User: Which surface does my nanobody cover on its target, a contact-dependent growth inhibition system immunity protein from Achromobacter?

Target: MKDKKFDALGQLLGCYFHQDWPEEFATEELALSAILKAEPKDYLLRAAMEIDAILAAEMNDDELKVFMVEVLGCYFDPTYSGERPAHWLTRVQVLLMSNSAQI

Starting binder: QVQLQESGGGLVEAGGSLRLSCLGSGLDFSSTAVGWFRQAPGKEREFVASISSIGRITNYADSVKGRFTISRDNAKNTVYLQMSSLKPEDTAVYYCAGLDDDSDLVWGQGTQVTVSS

Modelled complex:
């Protein structure tokens, strides 16, 4: 049963960073760009605010990696490039917030 | 009934300061991030600043870094935007936003800030 608290973020990250996402997007930046171009602005803002609850829980890196896959359906792992999951989520939050301004 | 209400806008000379308030009713600000946004006439609304639900993480648009400070007072269920070194390009209607208990977006009605040269 899916946690409705993260429905917007899970939809965005789960649909674009699915298990086979590298077959669809050559880079994480291309996947993020596709989200920003295709998805409704209110959805981007909701997802950005959902990231706040994740970061406020203060999970360690291992817990966040599991959470990203199991709750969000996100198969991108930022630690492959040496980036901490919380740092990556913070960058995503800023990106979504900055691009959510159109109503 | 969930409501956000901005206040503190007005007319100010360039270089001046204002403090905006966002008061929550029926919404517990300790449970949501709060963001400030602004929209100038003929332009798209843009992000200004946000503060995490517990108040430890803040983010700012590049155009306001070093001049604006976001803060919260959870006892008053209020989020503030302290604006300093104001410029004419800061002229806009300022809105606050958060998520309610159903994870739906809630926007305030906006407060006008006008910066004269």
């Amino acid at each position: 049963m899916k946690d409705k608290k993260f429905d917007a973020l899970g939809q965005l990250l789960g649909c674009y960073f699915h298990q086979d996402w590298p077959e669809e997007f050559a880079t994480e930046e291309l996947a993020l760009s596709a989200i920003l171009k295709a998805e409704p602005k209110d959805y981007l803002l909701r997802a950005a605010m959902e990231i706040d609850a994740i970061l406020a829980a203060e999970m360690n890196d291992d817990e966040l990696k599991v959470f990203m896959v199991e709750v969000l359906g996100c198969y991108f792992d930022p630690t492959y490039s040496g980036e901490r999951p919380a740092h990556w989520l913070t960058r995503v939050q800023v990106l979504l917030m900055s691009n959510s301004a159109q109503i | 009934q969930v409501q956000l209400q901005e206040s503190g806008g007005g007319l100010v000379e360039a270089g001046g300061s204002l403090r905006l308030s966002c008061l929550g009713s029926g919404l517990d600000f300790s449970s949501t991030a709060v963001g400030w946004f602004r929209q100038a006439p003929g332009k798209e609304r843009e992000f200004v600043a946000s503060i995490s639900s517990i108040g430890r993480i803040t983010n700012y648009a590049d155009s306001v870094k070093g001049r604006f400070t976001i803060s919260r007072d959870n006892a008053k269920n209020t989020v503030y935007l302290q604006m300093s070194s104001l410029k004419p390009e800061d002229t806009a209607v300022y809105y606050c936003a958060g998520l309610d208990d159903d994870s739906d977006l809630v926007w305030g009605q906006g407060t006008q800030v006008t910066v004269s040269s």

Expert: It covers a mostly helical patch, with the target's hydrophobic L45, M49 and M97 alongside its charged R46, D52 and E58. Numbering runs sequentially along each chain, not by an antibody scheme. All structures and binding effects here are computed, not measured, and may be mistaken.

User: Can S to K at position 52 of the binder be regarded as beneficial?

Expert: No, it is predicted to be highly detrimental. The binder's S52, in CDR2, only grazes target D52. Lysine offers a complementary charge, yet no reliable complex emerges, perhaps because the long side chain lacks room.

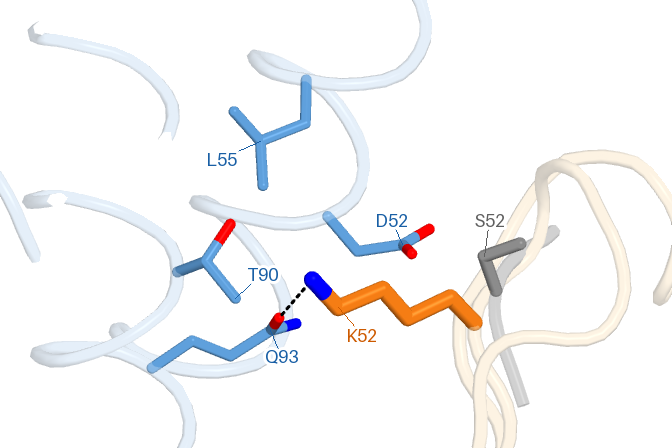
S to K at position 52, with the old side chain gray, the new one orange, and target D52, L55, T90 and Q93 blue. Dashes in these pictures mark polar contacts in a single prediction; the description keeps to bonds found in a majority of the models.

User: In which direction do A to Y at position 33, S to Y at position 53 and G to W at position 98 push binding?

Expert: Sharply downward, in the prediction. Binder A33 and S53 contact target D52, while binder G98 skims target M49. With aromatics at all three, the variant finds no convincing placement. Crowding is plausible, but no single replacement can be blamed.

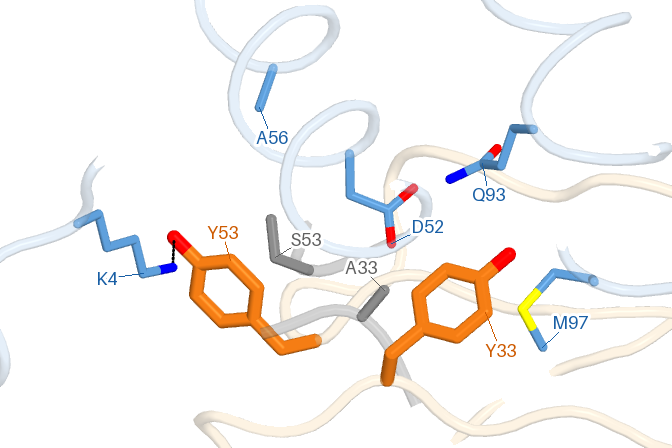
A to Y at position 33 and S to Y at position 53, with target D52, A56 and M97.

User: With I to K at position 54, would the binder lose grip?

Expert: No, its predicted grip tightens. This CDR2 isoleucine hardly reaches target E58, whereas lysine forms a salt bridge with it and rests against target A56. Elsewhere, binder S50 meets target M97 and binder D104 pairs with target K4. This becomes the parent sequence.

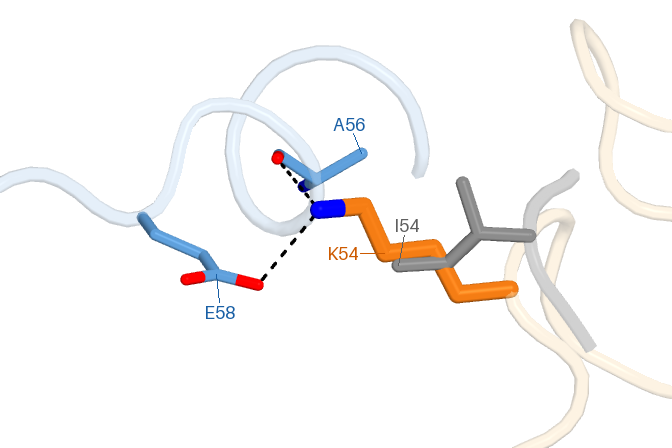
I to K at position 54, with target A56 and E58.

User: Up, down, or flat: binding after A to Y at position 33 alone?

Expert: Far down, as modelled. The CDR1 alanine sits against target D52 and hydrogen-bonds to it through the backbone. Tyrosine leaves no credible complex, suggesting that its rigid ring does not fit.

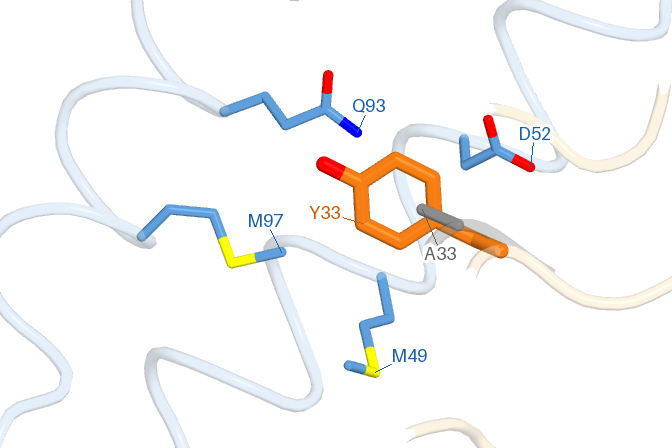
A to Y at position 33, with target M49, D52, Q93 and M97.

User: Assess whether T to K at position 32, S to R at position 50 and N to V at position 59 together damage binding.

Expert: They do; predicted binding suffers badly. In the parent sequence, T32 brushes target M49 and D52, S50 contacts target M97, and N59 contacts target V94. The variant has no dependable placement, so contacts cannot identify the cause.

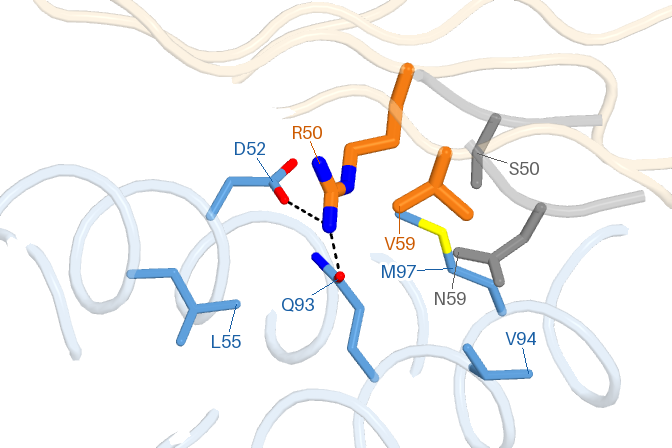
S to R at position 50 and N to V at position 59, with target Q93, V94 and M97.

User: Can G to P at position 98 be considered beneficial?

Expert: No, it is computed to be very harmful. This CDR3 glycine lightly touches target M49, and with proline the binder has no settled position. Proline may forbid a backbone shape the loop needs.

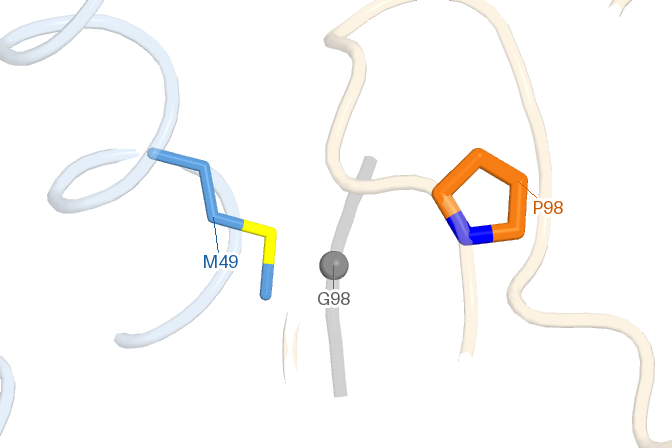
G to P at position 98, with target M49.

User: Which way does A to M at position 33 push binding?

Expert: Upward, by prediction. Alanine reaches only target D52, while methionine also lies against target M49, Q93 and M97. Its flexible chain probably fits where tyrosine's ring cannot. Despite lost contacts from binder F47, S50 and N59, this becomes the parent sequence.

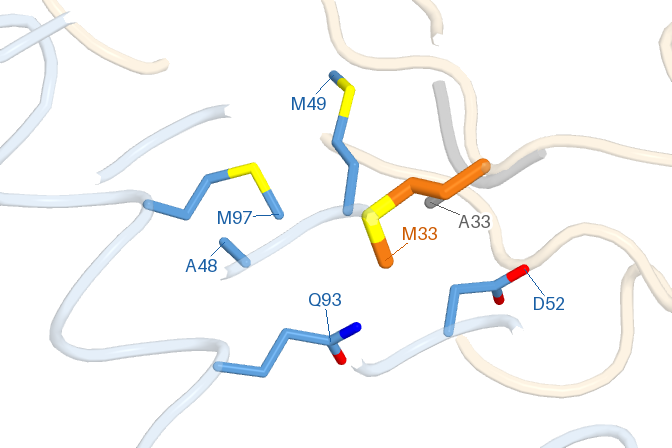
A to M at position 33, with target M49, D52, Q93 and M97.

User: Would a variant with I to F at position 57 lose grip?

Expert: No, its expected grip stays about the same. Neither side chain at this CDR2 position keeps steady contact with the target, and the parent sequence stands.

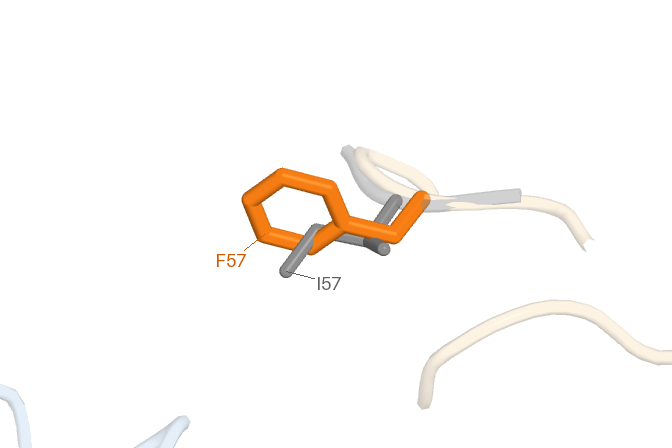
I to F at position 57, with no target residue close enough to draw.

User: Up, down, or flat after S to W at position 103?

Expert: Flat, as predicted, so it is not kept here. The CDR3 serine touches target K5 and hydrogen-bonds to target E50 and, through its backbone, R46. Tryptophan instead lies against target K5, E50 and A53, apparently an even trade of hydrogen bonds for packing.

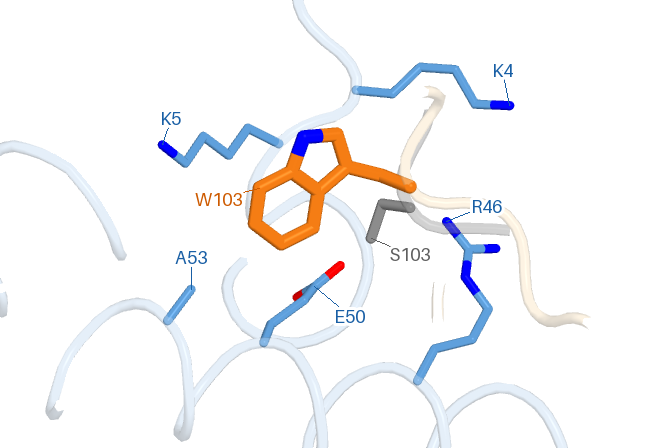
S to W at position 103, with target K5, R46, E50 and A53.

User: Assess whether G to E at position 35 plus G to T at position 98 damages binding.

Expert: It does; modelled binding suffers greatly. Both glycines skim target M49, as does the threonine. The CDR1 glutamate presses against that methionine but brings negative charge near target D52, and binder M33, K54 and L99 lose some packing. Repulsion may contribute, though the replacements are not separated.

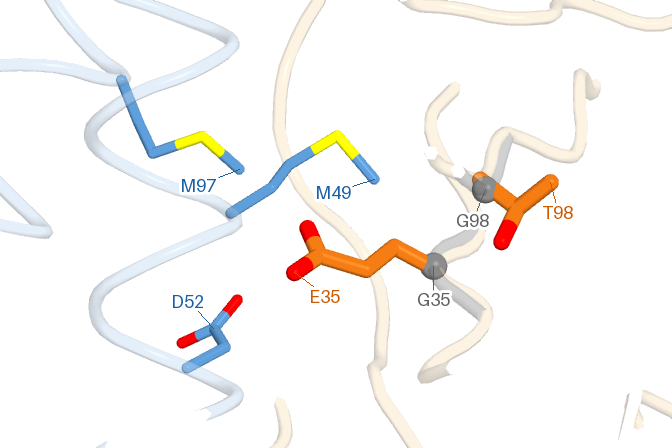
G to E at position 35 and G to T at position 98, with target M49, D52 and M97 and the old binder overlaid on the new pose.

User: Can L to W at position 99 be regarded as beneficial?

Expert: No, the predicted harm is large. This CDR3 leucine nestles against target R46, M49 and E50. Tryptophan yields no trustworthy complex, probably because it is too bulky.

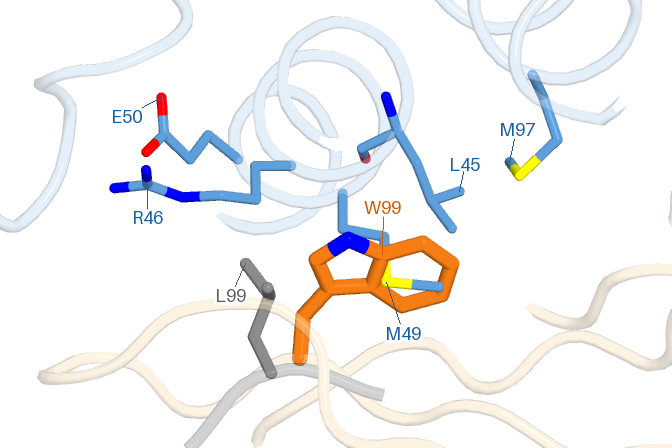
L to W at position 99, overlaid on the earlier design's pose, with target R46, M49 and E50.

User: In which direction do S to D at position 50, I to F at position 57 and S to W at position 103 push binding?

Expert: Upward, as computed, and all three enter the parent sequence. Binder D50 rests against target M97, which serine only grazed, and binder F57 makes no steady contact. Binder W103 gives up serine's hydrogen bonds and lies against target K5 and A53. The last two replacements are each neutral alone, pointing to aspartate or the combination, but the contacts do not clearly explain the gain.

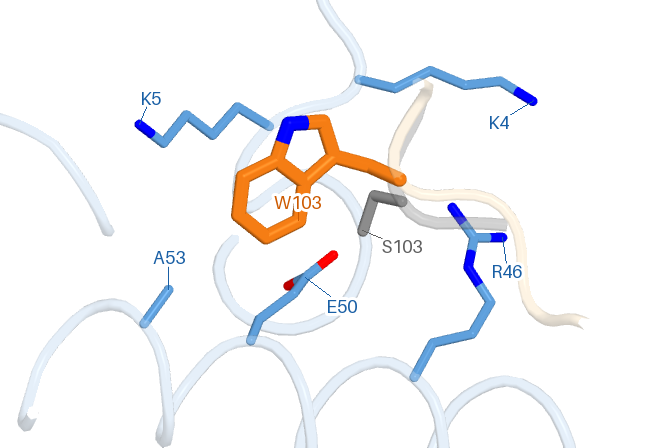
S to W at position 103, with target K4, K5, E50 and A53.

User: With L to V at position 99 and L to W at position 105, would the binder lose grip?

Expert: Yes, its predicted grip loosens greatly. Binder V99 keeps target M49 but trades target E50 for L45. Position 105, also in CDR3, keeps target L45 but leaves D42, R46 and M49 for M97, S100 and A101. The binder shifts, and its framework residues F37, E44 and F47 lose contacts. Either replacement could be responsible.

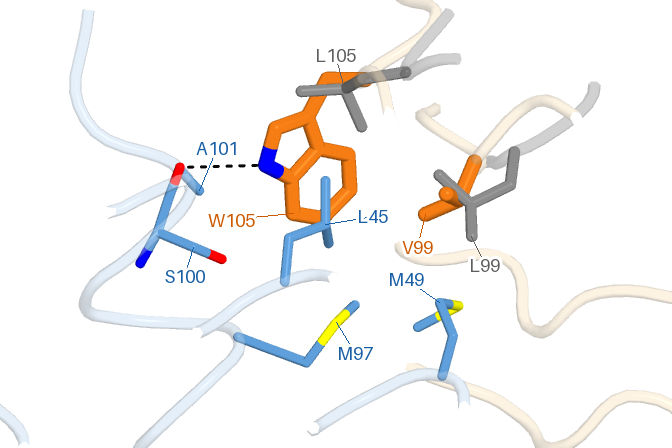
L to V at position 99 and L to W at position 105, with target L45, M49 and M97 and the old binder overlaid on the new pose.

User: Up, down, or flat after L to I at position 105?

Expert: Flat in the prediction, leaving the parent sequence unchanged. Isoleucine loses target D42 but retains L45, R46 and M49, which seems sufficient.

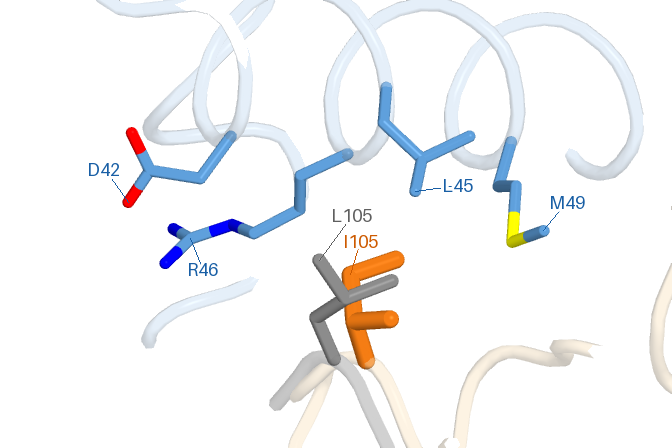
L to I at position 105, with target D42, L45, R46 and M49.

User: Assess whether D to S at position 104 damages binding.

Expert: It doesn't; predicted binding is stable. The CDR3 salt bridge to target K4 dwindles to a glancing touch, so that pairing appears dispensable. The parent sequence keeps aspartate.

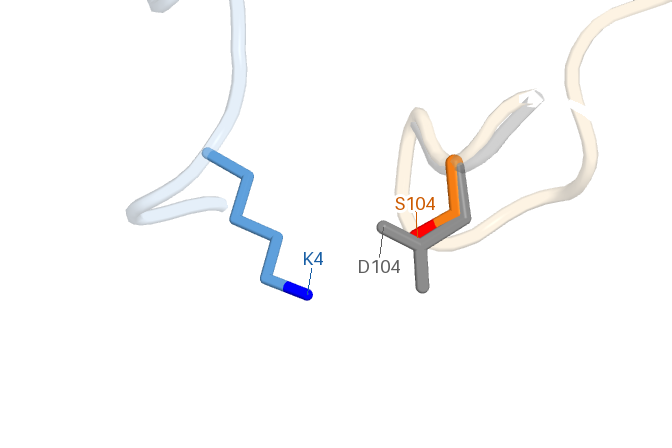
D to S at position 104, with target K4.

User: Can N to H at position 59, D to L at position 104 and L to I at position 105 together be called beneficial?

Expert: No, they are predicted to be inconsequential, and the variant is set aside. In CDR2, histidine meets target V94 more fully than asparagine does. Binder L104 loses the salt bridge to target K4, and binder I105 again drops target D42. Small effects could be cancelling.

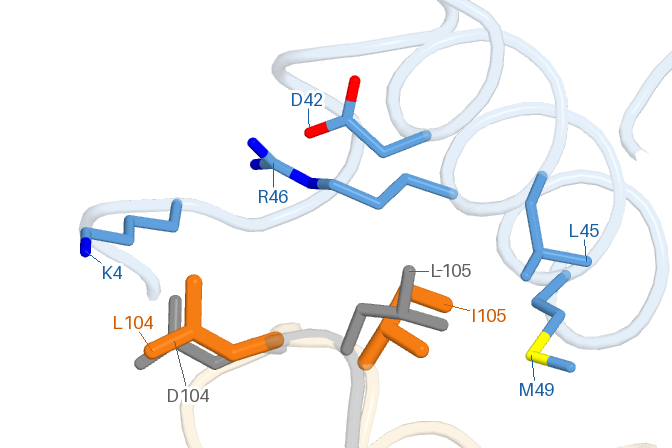
D to L at position 104 and L to I at position 105, with target K4, D42, L45 and M49.

User: In which direction does L to Y at position 99 push binding?

Expert: Steeply downward, as modelled. Leucine contacts target M49 and E50, whereas tyrosine, like tryptophan, gives no reliable complex. The site seems too tight for large rings.

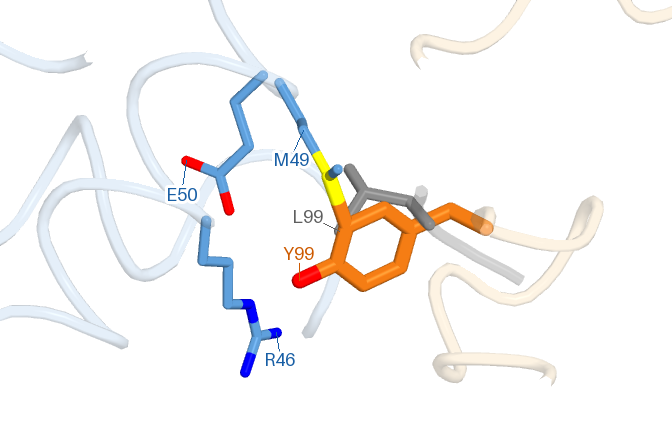
L to Y at position 99, with target R46, M49 and E50.

User: Would a variant with S to F at position 53 lose grip?

Expert: Yes, its expected grip loosens markedly. Phenylalanine keeps the CDR2 backbone hydrogen bond to target D52 and leans on target D52 and A56, but loses serine's side-chain hydrogen bond. Covering a carboxylate without offering a polar partner is probably costly.

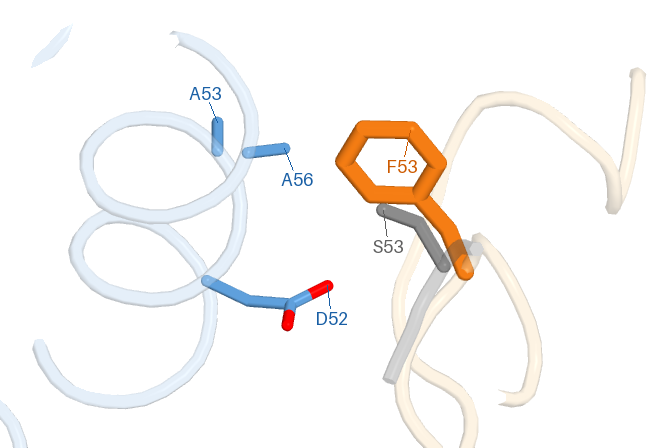
S to F at position 53, with target D52, A53 and A56.

User: Up, down, or flat after S to R at position 53 with L to I at position 105?

Expert: Up, by prediction, and both are kept. Arginine preserves the backbone hydrogen bond to target D52, exchanges serine's side-chain bond for a salt bridge, and lies along target A53 and A56. Binder K54 also gains a hydrogen bond to the backbone of target A56. Isoleucine again drops target D42 and is neutral alone, so arginine is the likelier contributor.

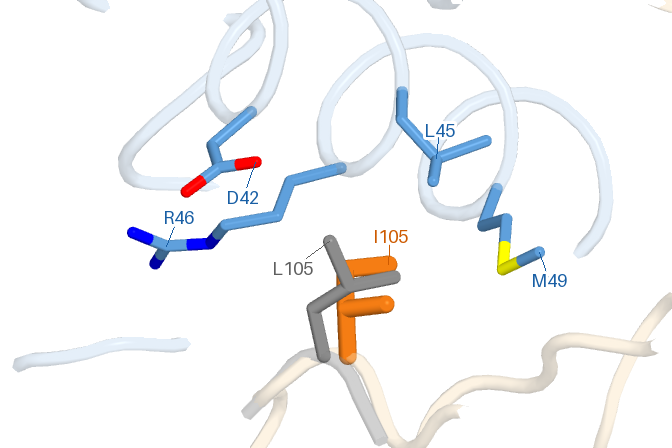
L to I at position 105, with target D42, L45, R46 and M49.

User: Which design comes out best, and what does this target want?

Expert: That last variant, which is predicted to bind far better than the start: QVQLQESGGGLVEAGGSLRLSCLGSGLDFSSTMVGWFRQAPGKEREFVADISRKGRFTNYADSVKGRFTISRDNAKNTVYLQMSSLKPEDTAVYYCAGLDDDWDIVWGQGTQVTVSS

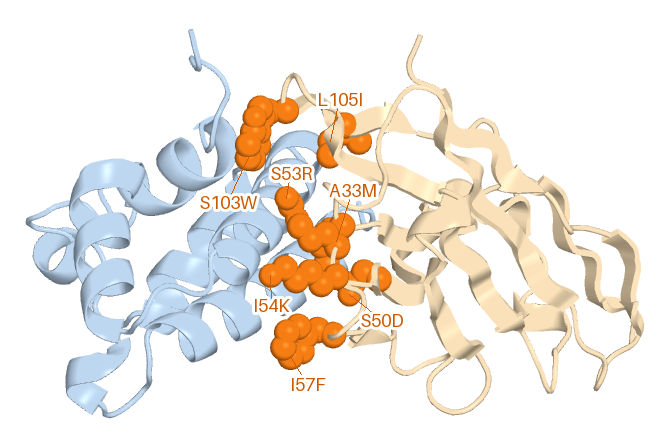
The whole final complex, with the target pale blue, the binder pale orange and side chains that differ from the start as orange spheres.

The predictions favor non-aromatic hydrophobic side chains around target M49: methionine at binder position 33, leucine at 99, and leucine or isoleucine at 105. The binder's framework residues F37, F47 and W107 extend that cover over target L45 and M97. Long, positive side chains suit the acidic part of the site, with binder R53 pairing with target D52 and binder K54 with target E58. Binder D50, F57 and W103 are favored as a set, while position 104 is tolerant.

The predictions argue against large rings at binder positions 33, 53 and 99, lysine at 52 and proline at 98, and, less certainly, against negative charge beside target D52.